User: The target is a phage head-tail connector protein from Planococcaceae.

Target sequence: MDYKPSEKDIDEIKSINGISAEVTKHDDYYRTMLPMLLEVVVGHTNNTFGGVYPDGSINLPGPVKIYLAKALERSLMTTGLKSRSMGSVSYSYDTSVPKELEGFLAPYKKVRFRASR

Starting nanobody, numbered sequentially along the chain: QVQLQESGGGLVMTGGSLRLSCAVSGRPFGLLAVAWFRQAPGKEREFVSGMFALTGLTYSADSVKDRFTISRDKTKNTVYLQMNSLKPEDTAVYYCAARRLGSLSLELSPEDVDYWGQGTQVTVSS

Here is the predicted structure of the unmutated complex.
């Protein structure tokens, strides 16, 4: 029951970003980063989206898919500018979601535990 | 409020195996990162292994990554630590720990933990 991005998921990411399905040079990067970015989405929304199905899929709303595609695009540009190789990505994130992308997640936010102060 | 209940500790011979369990309640399991820490006598708590419960993404400290495996059963809201090829230096109190998702790092420090269990003793004899 572990999340595993499918070929369809990768093609969808590329389609959202205007990348042809035949362009495969970053597919392994997408597979590596999608689980990490999804954990950020879950943390920000407090929403599991129904959980991971037995085939490793998650049923994500279209706007969440658009967020993931744009976040991957941003992450890839930053990685390329720093000349980082695939497979050496640090799993450390700023907990903030970029303001220009917040609108894709806002409708799916659920109630969080609050501190008493 | 999240509650963590460890079990499965005990005495084992060098080279033996144990499986620790951590039952999680009080918050949806998929909204948590769950980890194991350990504290040997006279030492600080150190990270052992952790996972993001929803996706199953895992990370283990280098000293144990070839011998310890973290896993979960979502239907029981339980995280497991399978410890194989145990050595005397693995002797410690093992703590289940949890935090909310959205963290900056796979490897947790004790300061990043939101909830601690009570601990379970593991003793590895020669």
């Amino acid at each position: 029951m572990d999340y595993k991005p499918s070929e369809k998921d990768i093609d969808e990411i590329k389609s959202i970003n205007g990348i042809s399905a035949e362009v495969t040079k970053h597919d392994d990067y997408y597979r590596t980063m999608l689980p990490m970015l999804l954990e950020v989405v879950v943390g920000h929304t407090n929403n599991t989206f129904g959980g991971v199905y037995p085939d490793g899929s998650i049923n994500l709303p279209g706007p969440v898919k658009i967020y993931l595609a744009k976040a991957l695009e941003r992450s890839l540009m930053t990685t390329g500018l720093k000349s980082r190789s695939m497979g050496s990505v640090s799993y450390s994130y700023d907990t903030s979601v970029p303001k220009e992308l917040e609108g894709f997640l806002a409708p799916y936010k659920k109630v969080r535990f609050r501190a008493s102060r | 409020q999240v509650q963590l209940q460890e079990s499965g500790g005990g005495l084992v011979m060098t080279g033996g195996s144990l499986r620790l369990s951590c039952a999680v309640s009080g918050r949806p399991f998929g909204l948590l990162a769950v980890a194991w820490f350990r504290q040997a006598p006279g030492k600080e708590r150190e990270f052992v292994s952790g996972m993001f419960a929803l996706t199953g993404l895992t990370y283990s400290a280098d000293s144990v990554k070839d011998r310890f495996t973290i896993s979960r059963d979502k239907t029981k809201n339980t995280v497991y630590l399978q410890m194989n090829s145990l050595k005397p230096e693995d002797t410690a109190v093992y703590y289940c720990a949890a935090r909310r998702l959205g963290s900056l790092s796979l490897e947790l420090s004790p300061e990043d933990v939101d909830y601690w269990g009570q601990g379970t003793q593991v003793t590895v004899s020669s």

Reply: All structures and binding outcomes here are computer predictions, not measurements.

User: The starting nanobody is our template. What does L54F in CDR2 do?

Reply: This candidate is expected to be a weaker binder. Neither it nor the template can be placed reliably on the target, so there are no contacts to explain why.

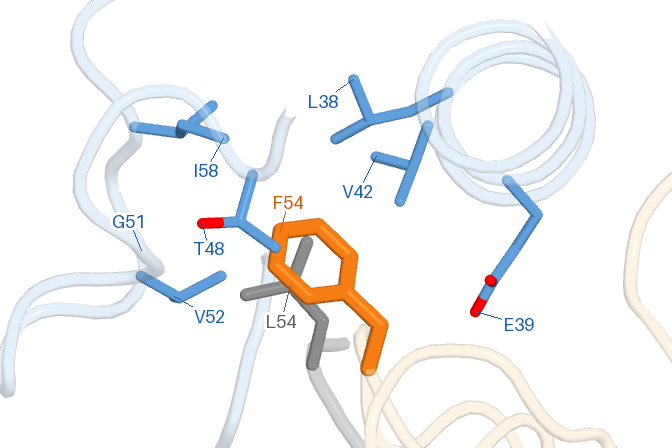
L54F near target L38, E39, V42, T48, V52 and I58, with the old side chain in gray, the new one in orange and target residues in blue. These views use one predicted model apiece and draw its polar contacts as dashes; some don't hold up in repeat predictions, and the text doesn't count them.

User: What about L31G in CDR1?

Reply: Weaker binding is predicted. Glycine removes a side chain and loosens the backbone, but the binding position is uncertain both before and after.

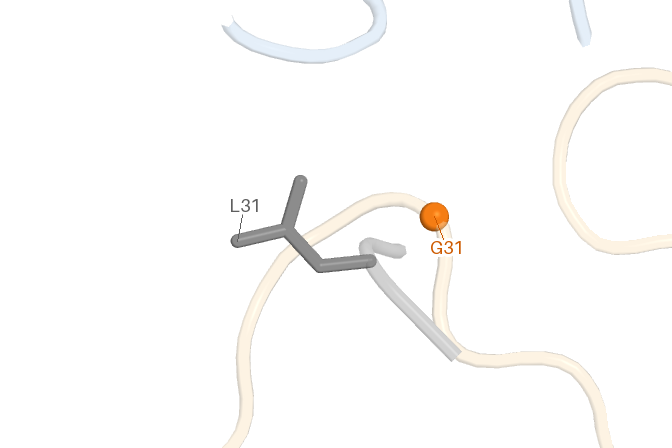
L31G, with the old binder overlaid on the new pose and no target residue close enough to draw.

User: And F52L in CDR2 together with S105R in CDR3?

Reply: The pair is expected to weaken binding. One mutation trims an aromatic ring to a leucine and the other adds a positive charge. No dependable pose emerges, and their effects cannot be separated.

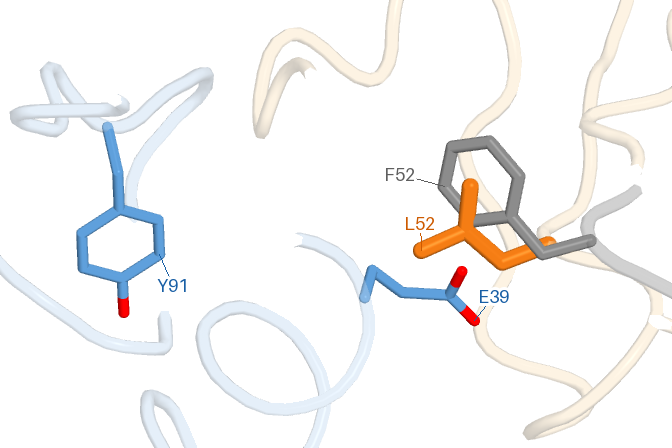
F52L beside target E39 and Y91.

User: How does G56N in CDR2 fare?

Reply: It is expected to be a weaker binder. Asparagine allows fewer backbone shapes than glycine, but with the complex still ill defined, the cause is unclear.

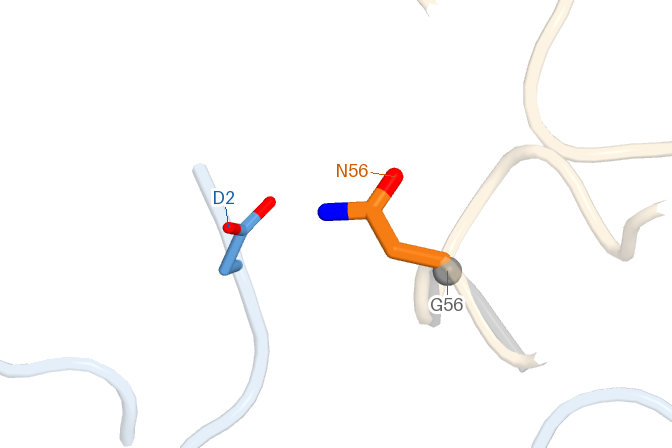
G56N near target D2, with the old binder overlaid on the new pose.

User: What if CDR3 takes E107L?

Reply: Predicted binding falls. Swapping a negative charge for a hydrophobic side chain leaves the placement unresolved, so the starting sequence remains the template.

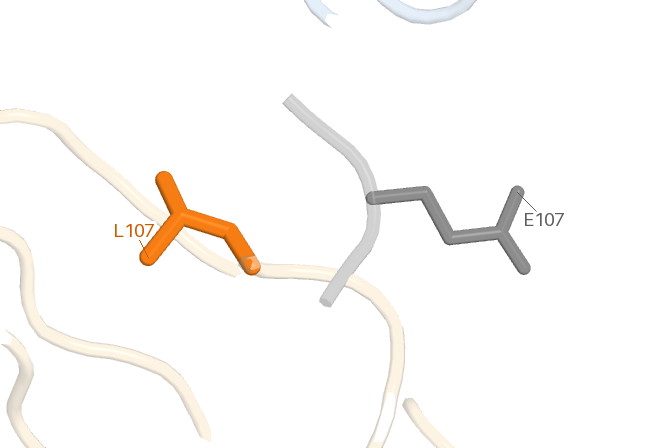
E107L, with the old binder overlaid on the new pose and no target residue close enough to draw.

User: Suppose F52L is combined with L54F.

Reply: This candidate is expected to be a far stronger binder, and it becomes the template. The nanobody now has a well-defined position. Its L52 rests against M36 and E39 on a target helix. Its F54 nestles among target L38, V42, T48, V52 and I58, while its backbone hydrogen-bonds to target E39.

That largely hydrophobic patch suits an aromatic ring, yet L54F alone did not help. Perhaps the smaller residue at binder position 52 lets the loop approach closely enough to seat the ring.

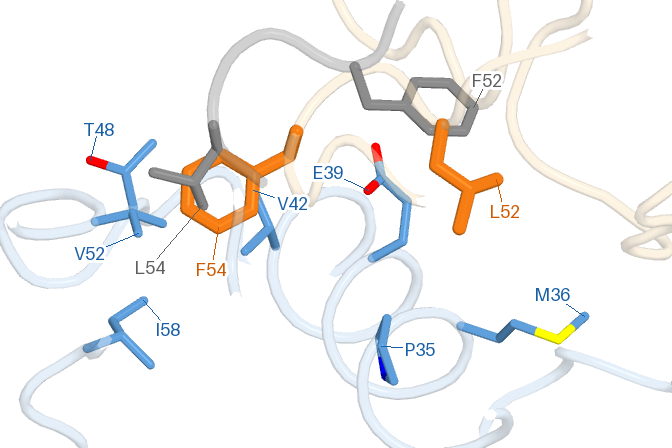
L54F and F52L with target P35, M36, E39, V42, T48, V52 and I58.

User: On that template, what does G56P do?

Reply: A much weaker binder is expected. Binder G56 only grazes target D2, yet with proline the complex loses its clear arrangement. The rigid ring probably disrupts the CDR2 backbone shape that positions nearby F54.

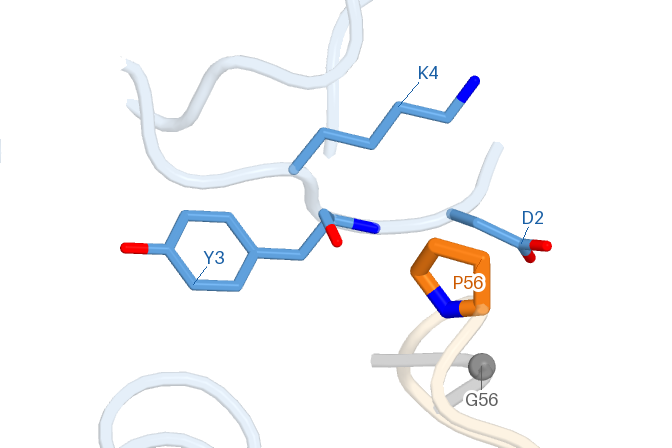
G56P near target D2, Y3 and K4, with the variant overlaid on the earlier design's pose.

User: What about F54K with Y59F, both in CDR2?

Reply: Together they are predicted to weaken binding greatly. Binder F54 occupied the hydrophobic patch and Y59 just brushed target V89, whereas the candidate has no reliable placement. Putting a charged lysine in that patch is the likelier cause, though the pair does not isolate it.

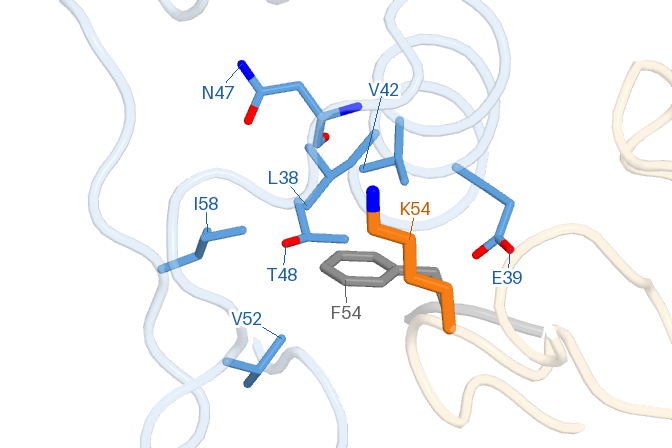
F54K near target L38, E39, V42, T48, V52 and I58, with the variant overlaid on the earlier design's pose.

User: And L106P in CDR3?

Reply: It is expected to be a far weaker binder. Binder L106 lies against target M36 and Y91 and shares a backbone hydrogen bond with Y91. With proline, the whole pose becomes uncertain, perhaps because the ring forces CDR3 into an unsuitable shape.

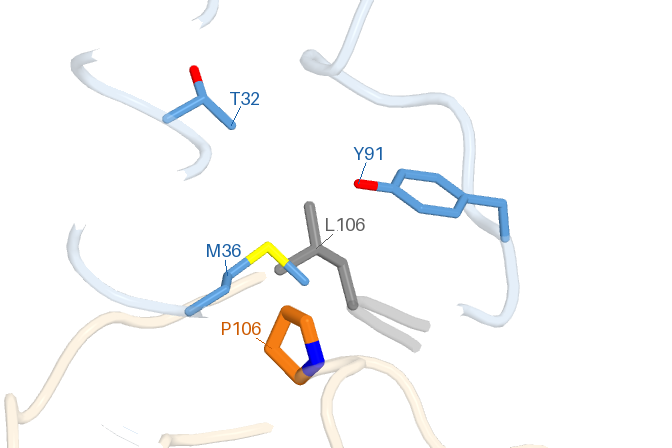
L106P with target T32, M36 and Y91.

User: How about L106V at the same position?

Reply: Predicted binding is essentially unchanged, and the template keeps its leucine. Valine still contacts target M36 and Y91, although the backbone hydrogen bond disappears. That bond therefore seems dispensable, which points to backbone shape or lost packing as the trouble with proline.

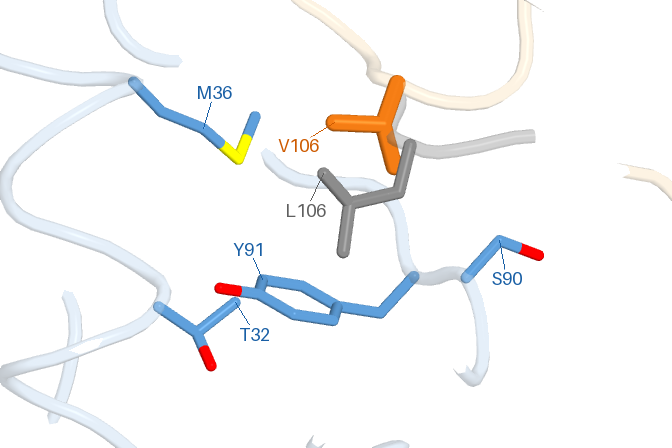
L106V with target T32, M36, S90 and Y91.

User: What happens with S103I, also in CDR3?

Reply: This one is expected to be a stronger binder and is the new template. The serine made only glancing contact with target Y93 and T95, while isoleucine leans against target D94. Binder G102 also gains a backbone hydrogen bond with target T95, and binder L32 and L52 pick up contacts with target T95 and P35, respectively. Since aspartate is no natural partner for isoleucine, the benefit may come from how the loop settles.

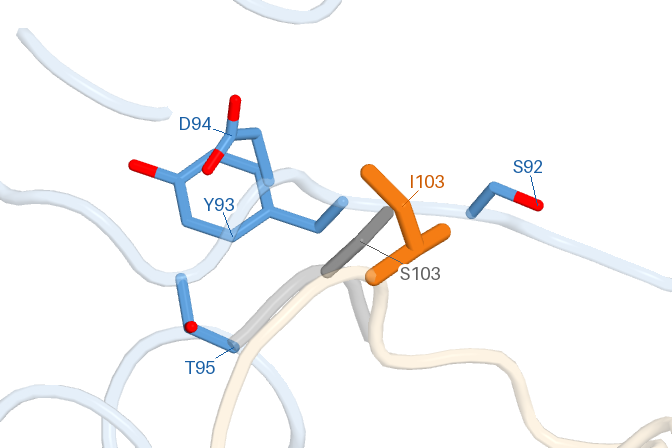
S103I with target S92, Y93, D94 and T95.

User: And if that position becomes aspartate, I103D?

Reply: Binding is expected to weaken. The aspartate finds no lasting partner, possibly because target D94 repels it, and the nanobody shifts. The contacts that arrived with isoleucine vanish. Binder L57 now meets target M36, L101 meets target G43, and the L104 backbone bonds to target T95, but these apparently do not compensate.

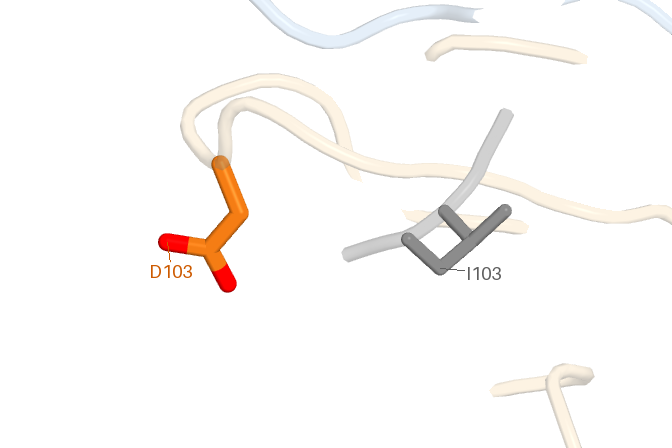
I103D, with the old binder overlaid on the new pose and no target residue close enough to draw.

User: What does L101V in CDR3 do?

Reply: The prediction is a much weaker binder. Binder L101 only skims target H44 and T95, and valine keeps no consistent contact. The nanobody moves, and CDR1 loses the contacts of F29 with target N46 and of L32 with target E39 and T95. The leucine may support the loops' arrangement, but the contacts do not readily explain so large a drop.

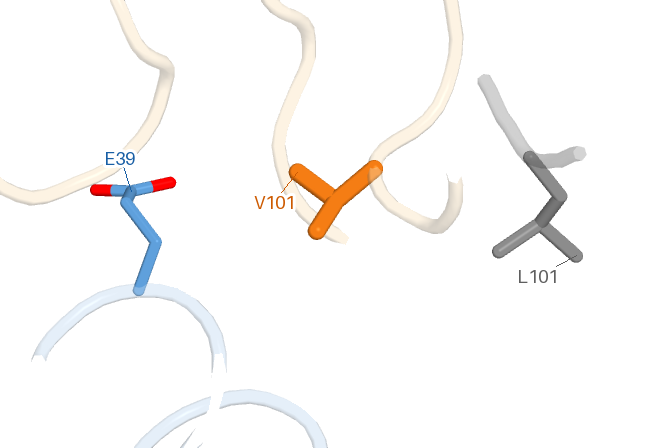
L101V near target E39, with the old binder overlaid on the new pose.

User: Back in CDR2, what about F54I?

Reply: This candidate is expected to bind far more weakly. Where binder F54 reached across target L38, V42, T48, V52 and I58, isoleucine yields no trustworthy pose. Hydrophobicity alone seems insufficient, and the patch probably needs the ring's size and flat shape.

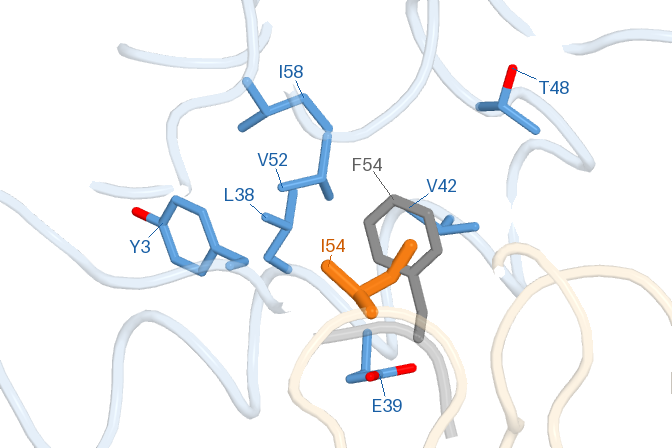
F54I with target Y3, L38, E39, V42, T48, V52 and I58.

User: How does L31G fare on the current template?

Reply: Here a stronger binder is expected, and it takes over as the template. The leucine hardly reached target E39, whereas the glycine backbone hydrogen-bonds to it, perhaps because it can come closer. Binder framework residue R72 also gains a hydrogen bond to the backbone of target M1.

Binder F29 and L32 lose the same contacts as with L101V, so those seem not to be essential. L31G was unfavorable in the starting sequence, which suggests it helps only once the rest of the interface is in place.

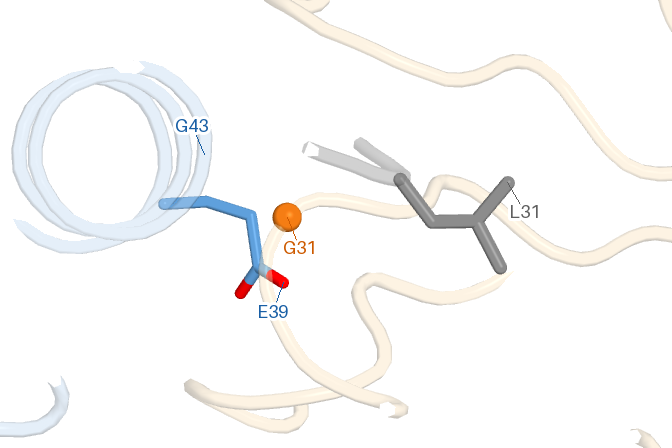
L31G near target E39 and G43, with the old binder overlaid on the new pose.

User: And E107L on this template?

Reply: It is expected to be a weaker binder, so the glutamate stays. Neither side chain holds a steady contact with the target. Binder L106 gains contact with target M36 while binder L57 loses contact with target P35, a trade that does not clearly explain the outcome.

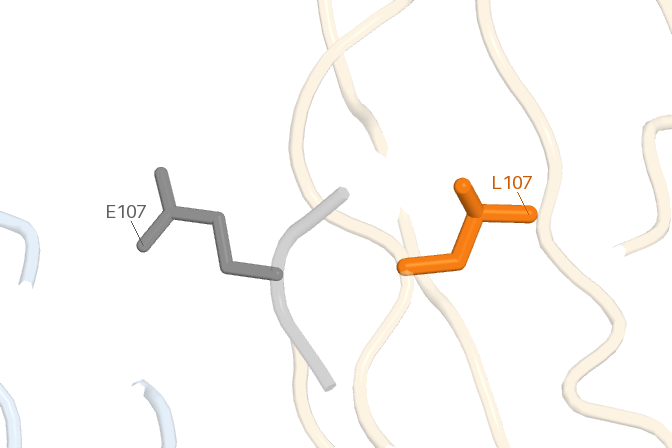
E107L, with the old binder overlaid on the new pose and no target residue close enough to draw.

User: Which design is best overall?

Reply: The template carrying L31G, F52L, L54F and S103I. It is expected to be a far stronger binder than the start, and its interface is predicted with confidence.

Its sequence: QVQLQESGGGLVMTGGSLRLSCAVSGRPFGGLAVAWFRQAPGKEREFVSGMLAFTGLTYSADSVKDRFTISRDKTKNTVYLQMNSLKPEDTAVYYCAARRLGILSLELSPEDVDYWGQGTQVTVSS

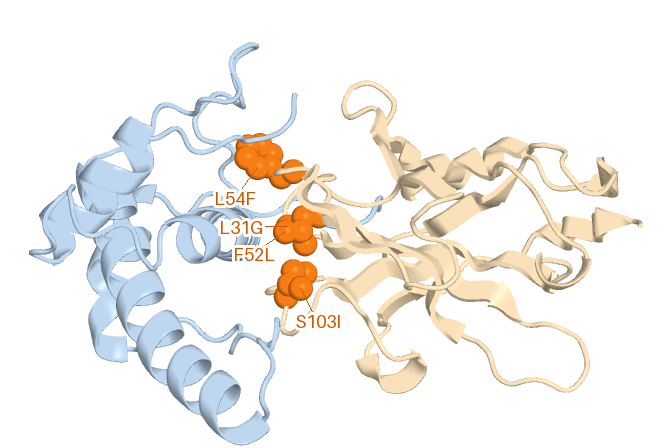
The whole final complex, with the target in pale blue, the binder in pale orange and side chains that differ from the start as orange spheres.

User: What does this target want from a binder?

Reply: The predictions favor an interface centered on CDR2. Binder position 54 wants an aromatic ring for the patch of target L38, V42, T48, V52 and I58, paired with leucine at 52 against target M36 and E39. Binder L57 covers target P35 and M36. Target E39 is a hydrogen-bond hub, engaging the backbones of binder G31, A53, F54 and T55, plus the T55 side chain.

Near the target's N-terminus, binder T55 pairs backbones with Y3, binder R72 forms a salt bridge with D2, and binder R72 and K74 bond to the M1 backbone. In CDR3, L104 pairs backbones with target Y93 and rests on target T95. The predictions prefer isoleucine at binder position 103, leucine at 101 and glutamate at 107, and accept leucine or valine at 106.

They disfavor proline at binder positions 56 and 106, aspartate at 103, valine at 101, and isoleucine or probably lysine at 54. Binder R27 sits near the like-charged target R112, a possible liability that no candidate addresses.